# Designing an antibody Fv against the carrier domain of surfactin synthase subunit 2

The target was the carrier domain of Bacillus subtilis surfactin synthase subunit 2.

Target sequence: APETALEESLCRIWQKTLGIEAIGIDDNFFDLGGHSLKGMMLIANIQAELEKSVPLKALFEQPTVRQLAAYMEASA

Starting Fv, with heavy (HC) and light (LC) chains each numbered sequentially: VH: EVQLVQSGAEVKKPGESLKISCQAFGYTYDNYVVEWIRQMPGQGLEWIGLILFNNSLPNYNENFKGQATLSADKSSSTAYLQWSSLKASDTAMYFCARTEVEDDDDEYFDYWGQGTMVTVSS VL: DVVMTQTPLSLPVTPGEPASISCTSGQSLTYKYSNALLHWYLQKPGQSPKLLIYKISNRASGVPDRFSGSGSGTDFTLKISRVEAEDVGVYFCSQLLLLPRTFGQGTKLEIK

All structures and binding changes described here were predicted by computer, and none was measured in the lab.

1. Introducing LC L37M/L96D gave a predicted improvement in binding. The two leucines had only grazed target H35 and S36, respectively. LC M37 now packed against H35, and LC D96 made a backbone hydrogen bond to S36. HC E107 lost its bonds to both residues, while CDR-H2 gained contacts with target M41 and A44. The closer fit around H35 and S36 may explain the gain, though neither substitution was tested alone. This design became the current lead.

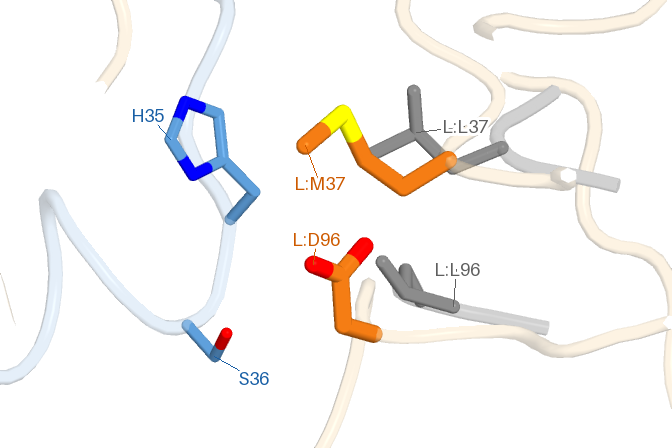
LC L37M/L96D beside target H35 and S36, with old side chains in gray, new ones in orange and target residues in blue. In every panel, a dashed line is a polar contact in that particular model; the discussion ignores those that don't recur across predictions.

2. After HC L52Y/L57V, the binder was predicted to hold the target far more loosely than the current lead did. HC L52 had covered target M40 and M41, and HC L57 had covered M40 and A44. The variant had no reliable bound pose, so its contacts could not be read. A bulky ring beside a shortened side chain may have fitted this nonpolar patch poorly.

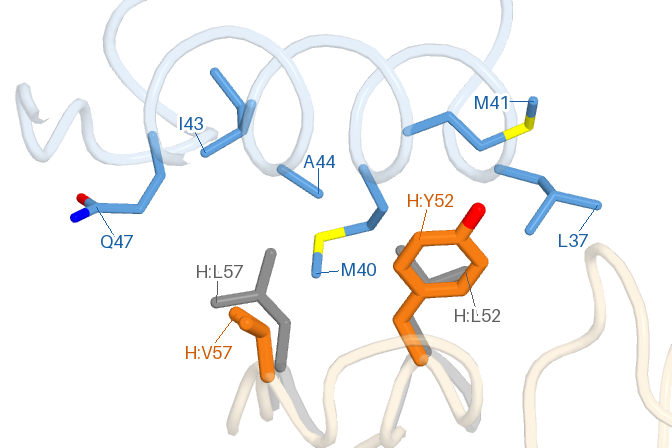
HC L52Y/L57V with target L37, M40, M41, I43, A44 and Q47.

3. For the HC L57Y/N59F variant, binding was expected to be weaker than the current lead's. HC Y57 kept target A44 and reached Q47 but left M40, while HC F59 kept M40 and added I43. HC L52 also lost M40, and HC N55 lost A44. The two rings apparently reached new residues at the expense of the existing packing.

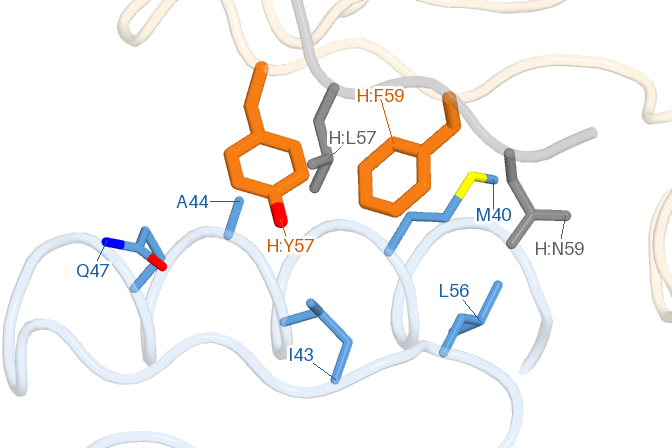
HC L57Y/N59F with target M40, I43, A44, Q47 and L56.

4. For binding to the target, LC L97K was predicted to be highly detrimental. The leucine had packed against target F30 and H35, and its backbone had bonded to that of S36. Lysine kept the bond but lost both packing contacts, and LC K32 came away from target D31. The backbone bond was evidently not enough without a nonpolar side chain against the two rings.

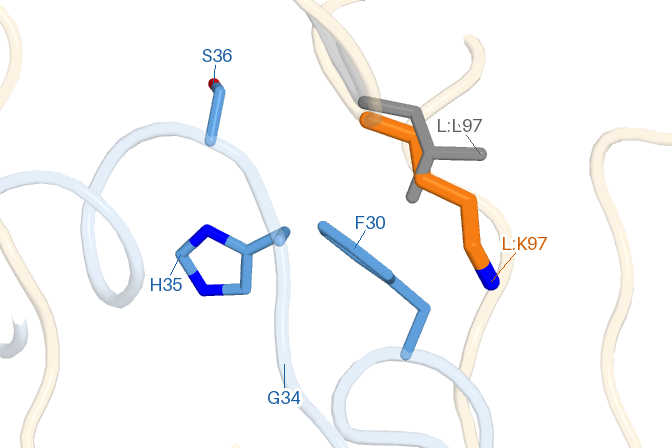
LC L97K with target F30, G34, H35 and S36.

5. HC L50K, within CDR-H2, strongly disfavored binding in the model. Lysine retained the leucine's contact with target M40 and added a hydrogen bond to S36. However, LC L97 lost its backbone bond to S36 and its packing on target F30, and HC N59 moved from target M40 to L56. Burying a charge is costly, and this one seems also to have disrupted its neighbors.

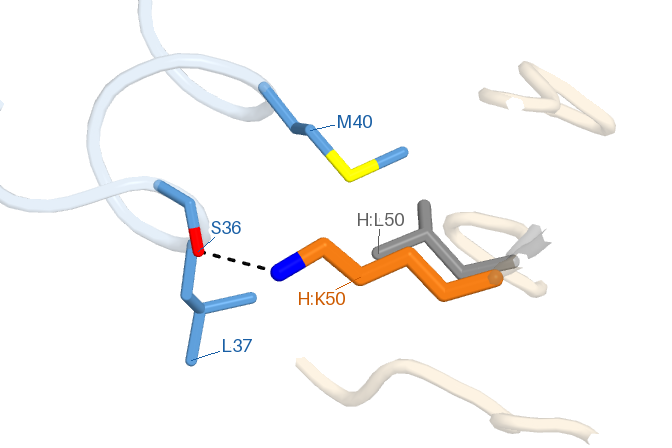
HC L50K with target S36, L37 and M40.

6. Introducing HC D110E produced a computed improvement in binding. Neither aspartate nor the longer glutamate touched the target consistently, although HC V101 picked up a contact with target M41. An indirect effect on the shape of CDR-H3 is possible, but the contacts did not establish a cause. The substitution was carried forward.

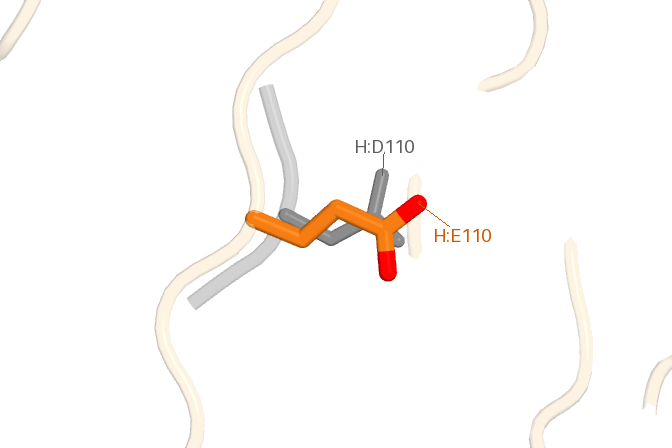
HC D110E, with no target residue near enough to be drawn.

7. After HC L57V/LC Y31R, the modelled hold on the target was much looser than the current lead's. HC L57 had packed on target M40 and A44, and LC Y31 on target F30 and D31. No dependable pose emerged, even though arginine might in principle pair with an aspartate. Lost packing at either site could have been responsible.

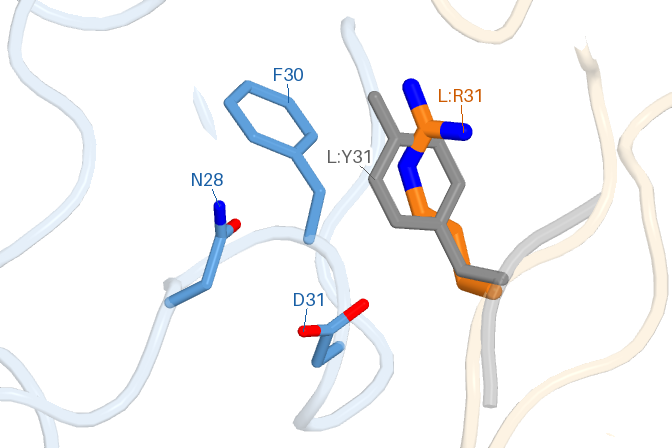
LC Y31R with target N28, F30 and D31.

8. For the HC V101I/LC Y33R variant, binding was expected to be stronger than the current lead's. HC I101 met the same target residues as valine had (L37, K38 and M41), and its extra carbon may have filled the space better. LC R33 packed on target L32, where tyrosine had touched D31, and brought a positive charge near that acidic residue. Their contributions could not be separated, and both entered the current lead.

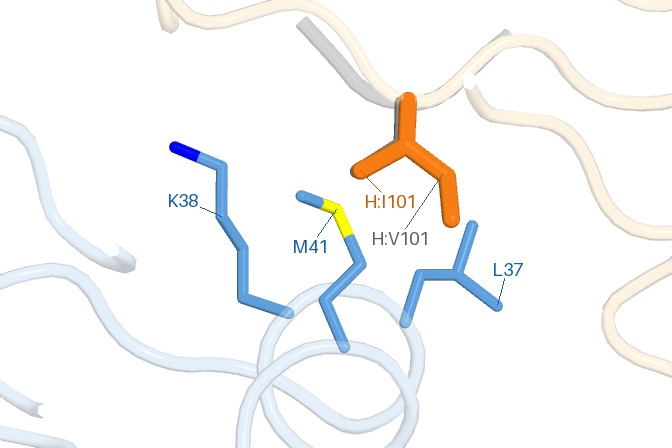
HC V101I with target L37, K38 and M41.

9. For predicted binding, HC N55H was essentially neutral. Histidine kept the asparagine's contact with target A44 and added M41. The extra contact brought no clear benefit, perhaps because other HC residues already covered M41. The current lead stayed as it was.

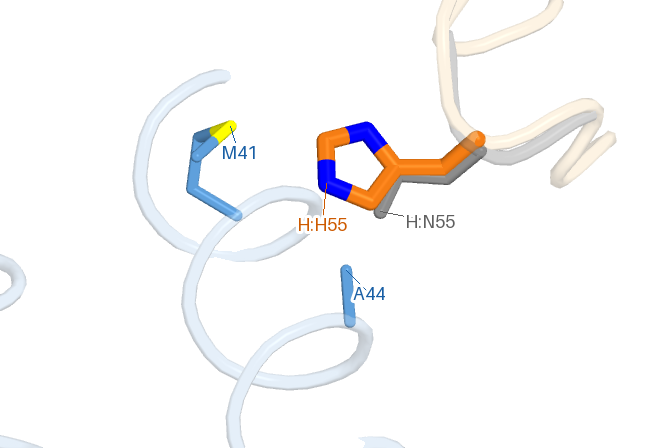
HC N55H with target M41 and A44.

10. HC N59L, in CDR-H2, weighed heavily against predicted binding. Like asparagine, leucine packed on target M40, and it also reached target L56. Elsewhere, LC S34 gained a hydrogen bond to the backbone of target F30 and a contact with G33. These gains did not explain the decline, and they showed that more contacts need not mean a better design.

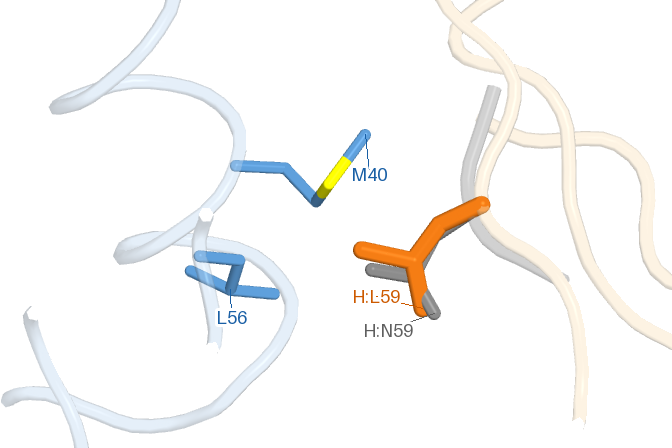
HC N59L with target M40 and L56.

11. Introducing HC T99S/LC Y31D led to a steep decline in predicted binding. Serine, lacking threonine's methyl group, hardly reached target L37. LC D31 lost the tyrosine's packing on target F30 and placed a negative charge close to target D31. Charge repulsion and thinner nonpolar packing were both plausible causes.

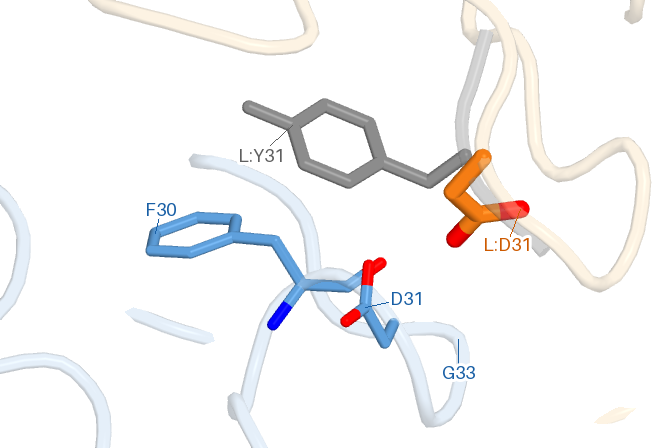
LC Y31D with target F30, D31 and G33.

12. After LC D96M/L98V, the binder was predicted to grip far more loosely than the current lead. LC V98 still touched target F30 and F60, as leucine had, but LC M96 lost the backbone bond to target S36. HC E107 returned to target H35 and S36, while CDR-H2 lost contacts with M41 and A44. This reversed much of the rearrangement in design 1, suggesting a role for LC position 96, though the smaller valine may also have mattered.

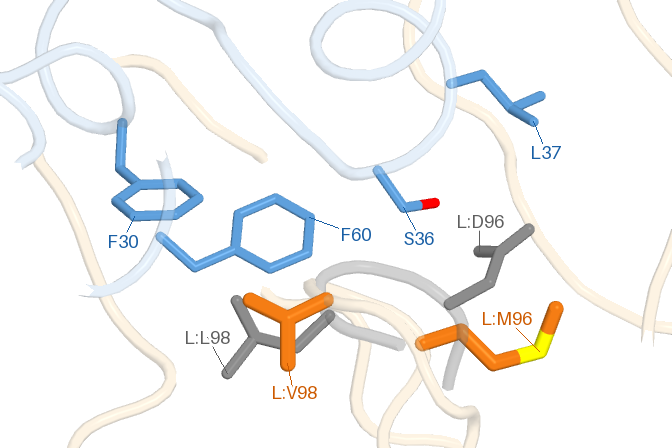
LC D96M/L98V with target F30, S36, L37 and F60.

13. For the LC D96R variant, expected binding was on par with the current lead's. Arginine preserved the backbone bond to target S36 and added packing on target L37. Since reversing the charge was tolerated, the bond probably mattered more than the sign of the charge. LC D96 was retained.

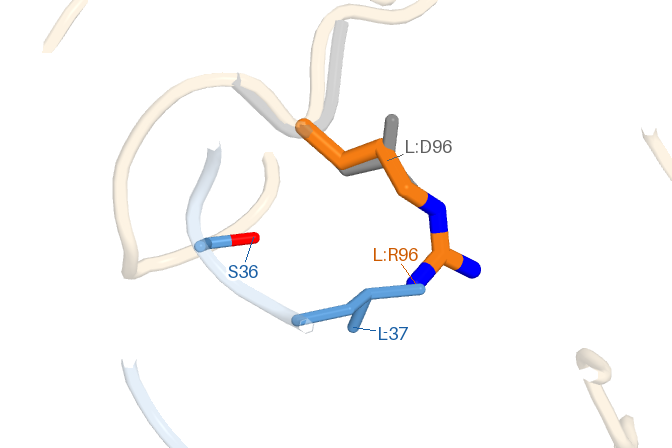
LC D96R with target S36 and L37.

14. For binding to the target, HC P58T/E100D with LC D96L was computed to be very detrimental. HC position 58 remained marginal to target M40, and HC position 100 still had no lasting contact. LC L96 lost the bond to target S36, the pose shifted, and HC L57 and T99 came off target M40 and L37, respectively. Once again a nonpolar residue at LC 96 accompanied a decline, but the HC substitutions could have altered their loops too.

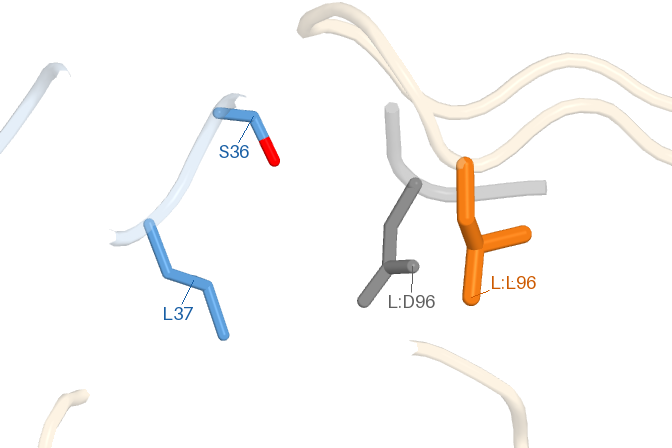
LC D96L with target S36 and L37.

15. HC L57Y with LC L98N/L99V, all within the binding region, strongly disfavored modelled binding. HC L57 had covered target M40, I43 and A44, LC L98 had covered F30 and F60, and LC L99 had covered S36, L56 and F60. The model could not place the variant with confidence. Changing the size or polarity of three packing leucines at once probably spoiled the fit.

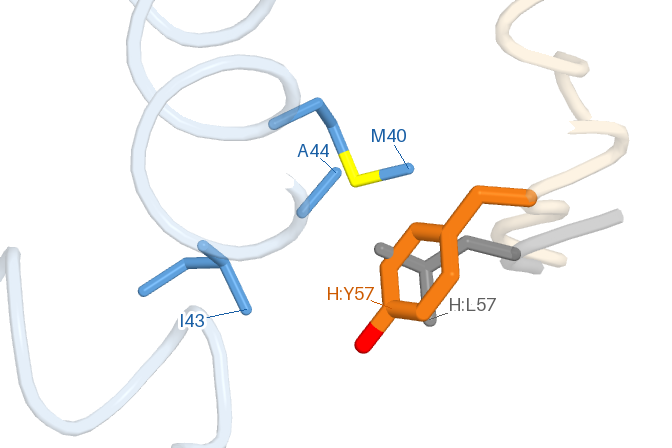
HC L57Y with target M40, I43 and A44.

16. Introducing HC E102P/D103V/Y108R brought a predicted improvement in binding. HC P102 kept the backbone hydrogen bond to target K38, and HC V103 added another where aspartate had made only glancing contact. HC position 108 had no stable contact before or after, while HC D105 gained a hydrogen bond to target H35. Proline and valine both restrict the backbone and may have held CDR-H3 in a suitable shape. All three substitutions joined the current lead as a group.

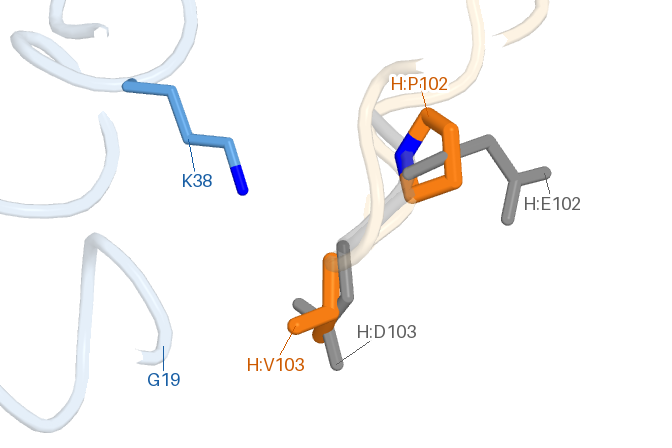
HC E102P/D103V with target G19 and K38.

17. After HC N55H/D104N and LC S34N, the binder was predicted to hold on about as tightly as the current lead. HC H55 again added target M41 to the existing A44 contact. The other two positions had no persistent target contact with either side chain, consistent with the small effect. These substitutions were not kept.

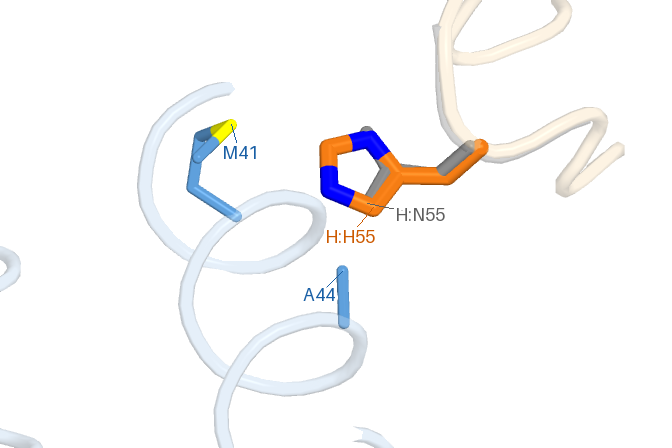
HC N55H with target M41 and A44.

The best design overall was design 16, with predicted binding far stronger than the starting Fv's and a confidently modelled interface. It carried HC V101I/E102P/D103V/Y108R/D110E and LC Y33R/L37M/L96D.

Final sequence: VH: EVQLVQSGAEVKKPGESLKISCQAFGYTYDNYVVEWIRQMPGQGLEWIGLILFNNSLPNYNENFKGQATLSADKSSSTAYLQWSSLKASDTAMYFCARTEIPVDDDERFEYWGQGTMVTVSS VL: DVVMTQTPLSLPVTPGEPASISCTSGQSLTYKRSNAMLHWYLQKPGQSPKLLIYKISNRASGVPDRFSGSGSGTDFTLKISRVEAEDVGVYFCSQDLLLPRTFGQGTKLEIK

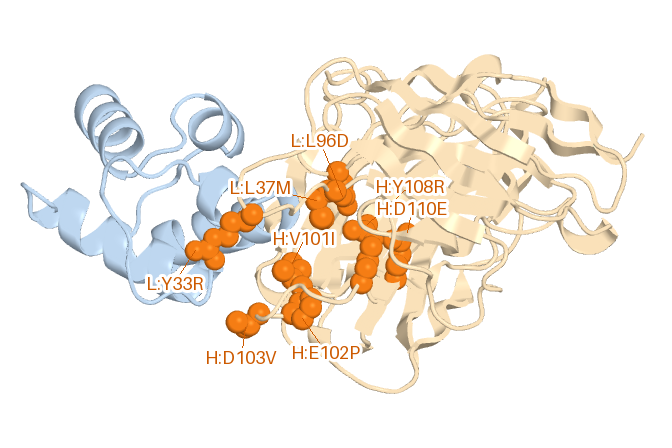
The final complex, with the target in pale blue, the binder in pale orange and side chains that differ from the start as orange spheres.

The predictions favored close, mostly aliphatic packing on two target surfaces. On the helical face bearing L37, M40, M41, I43 and A44, they favored leucines at HC 50, 52 and 57, threonine at HC 99, isoleucine at HC 101 and the small, polar asparagine at HC 59. Around target F30, H35, L56 and F60, they favored leucines at LC 97–99, an aromatic ring at LC 31 and methionine at LC 37. Many of these preferences rested on combined substitutions and were therefore tentative.

The favored polar contacts were largely backbone hydrogen bonds, from LC 96 and 97 to target S36 and from HC 102 and 103 to target K38. Aspartate or arginine suited LC 96, and proline and valine suited HC 102 and 103. The predictions argued most directly against lysine at HC 50 or LC 97 and leucine at HC 59. Less directly, they argued against a nonpolar residue at LC 96, an acid facing target D31, and larger or smaller replacements for the packing leucines.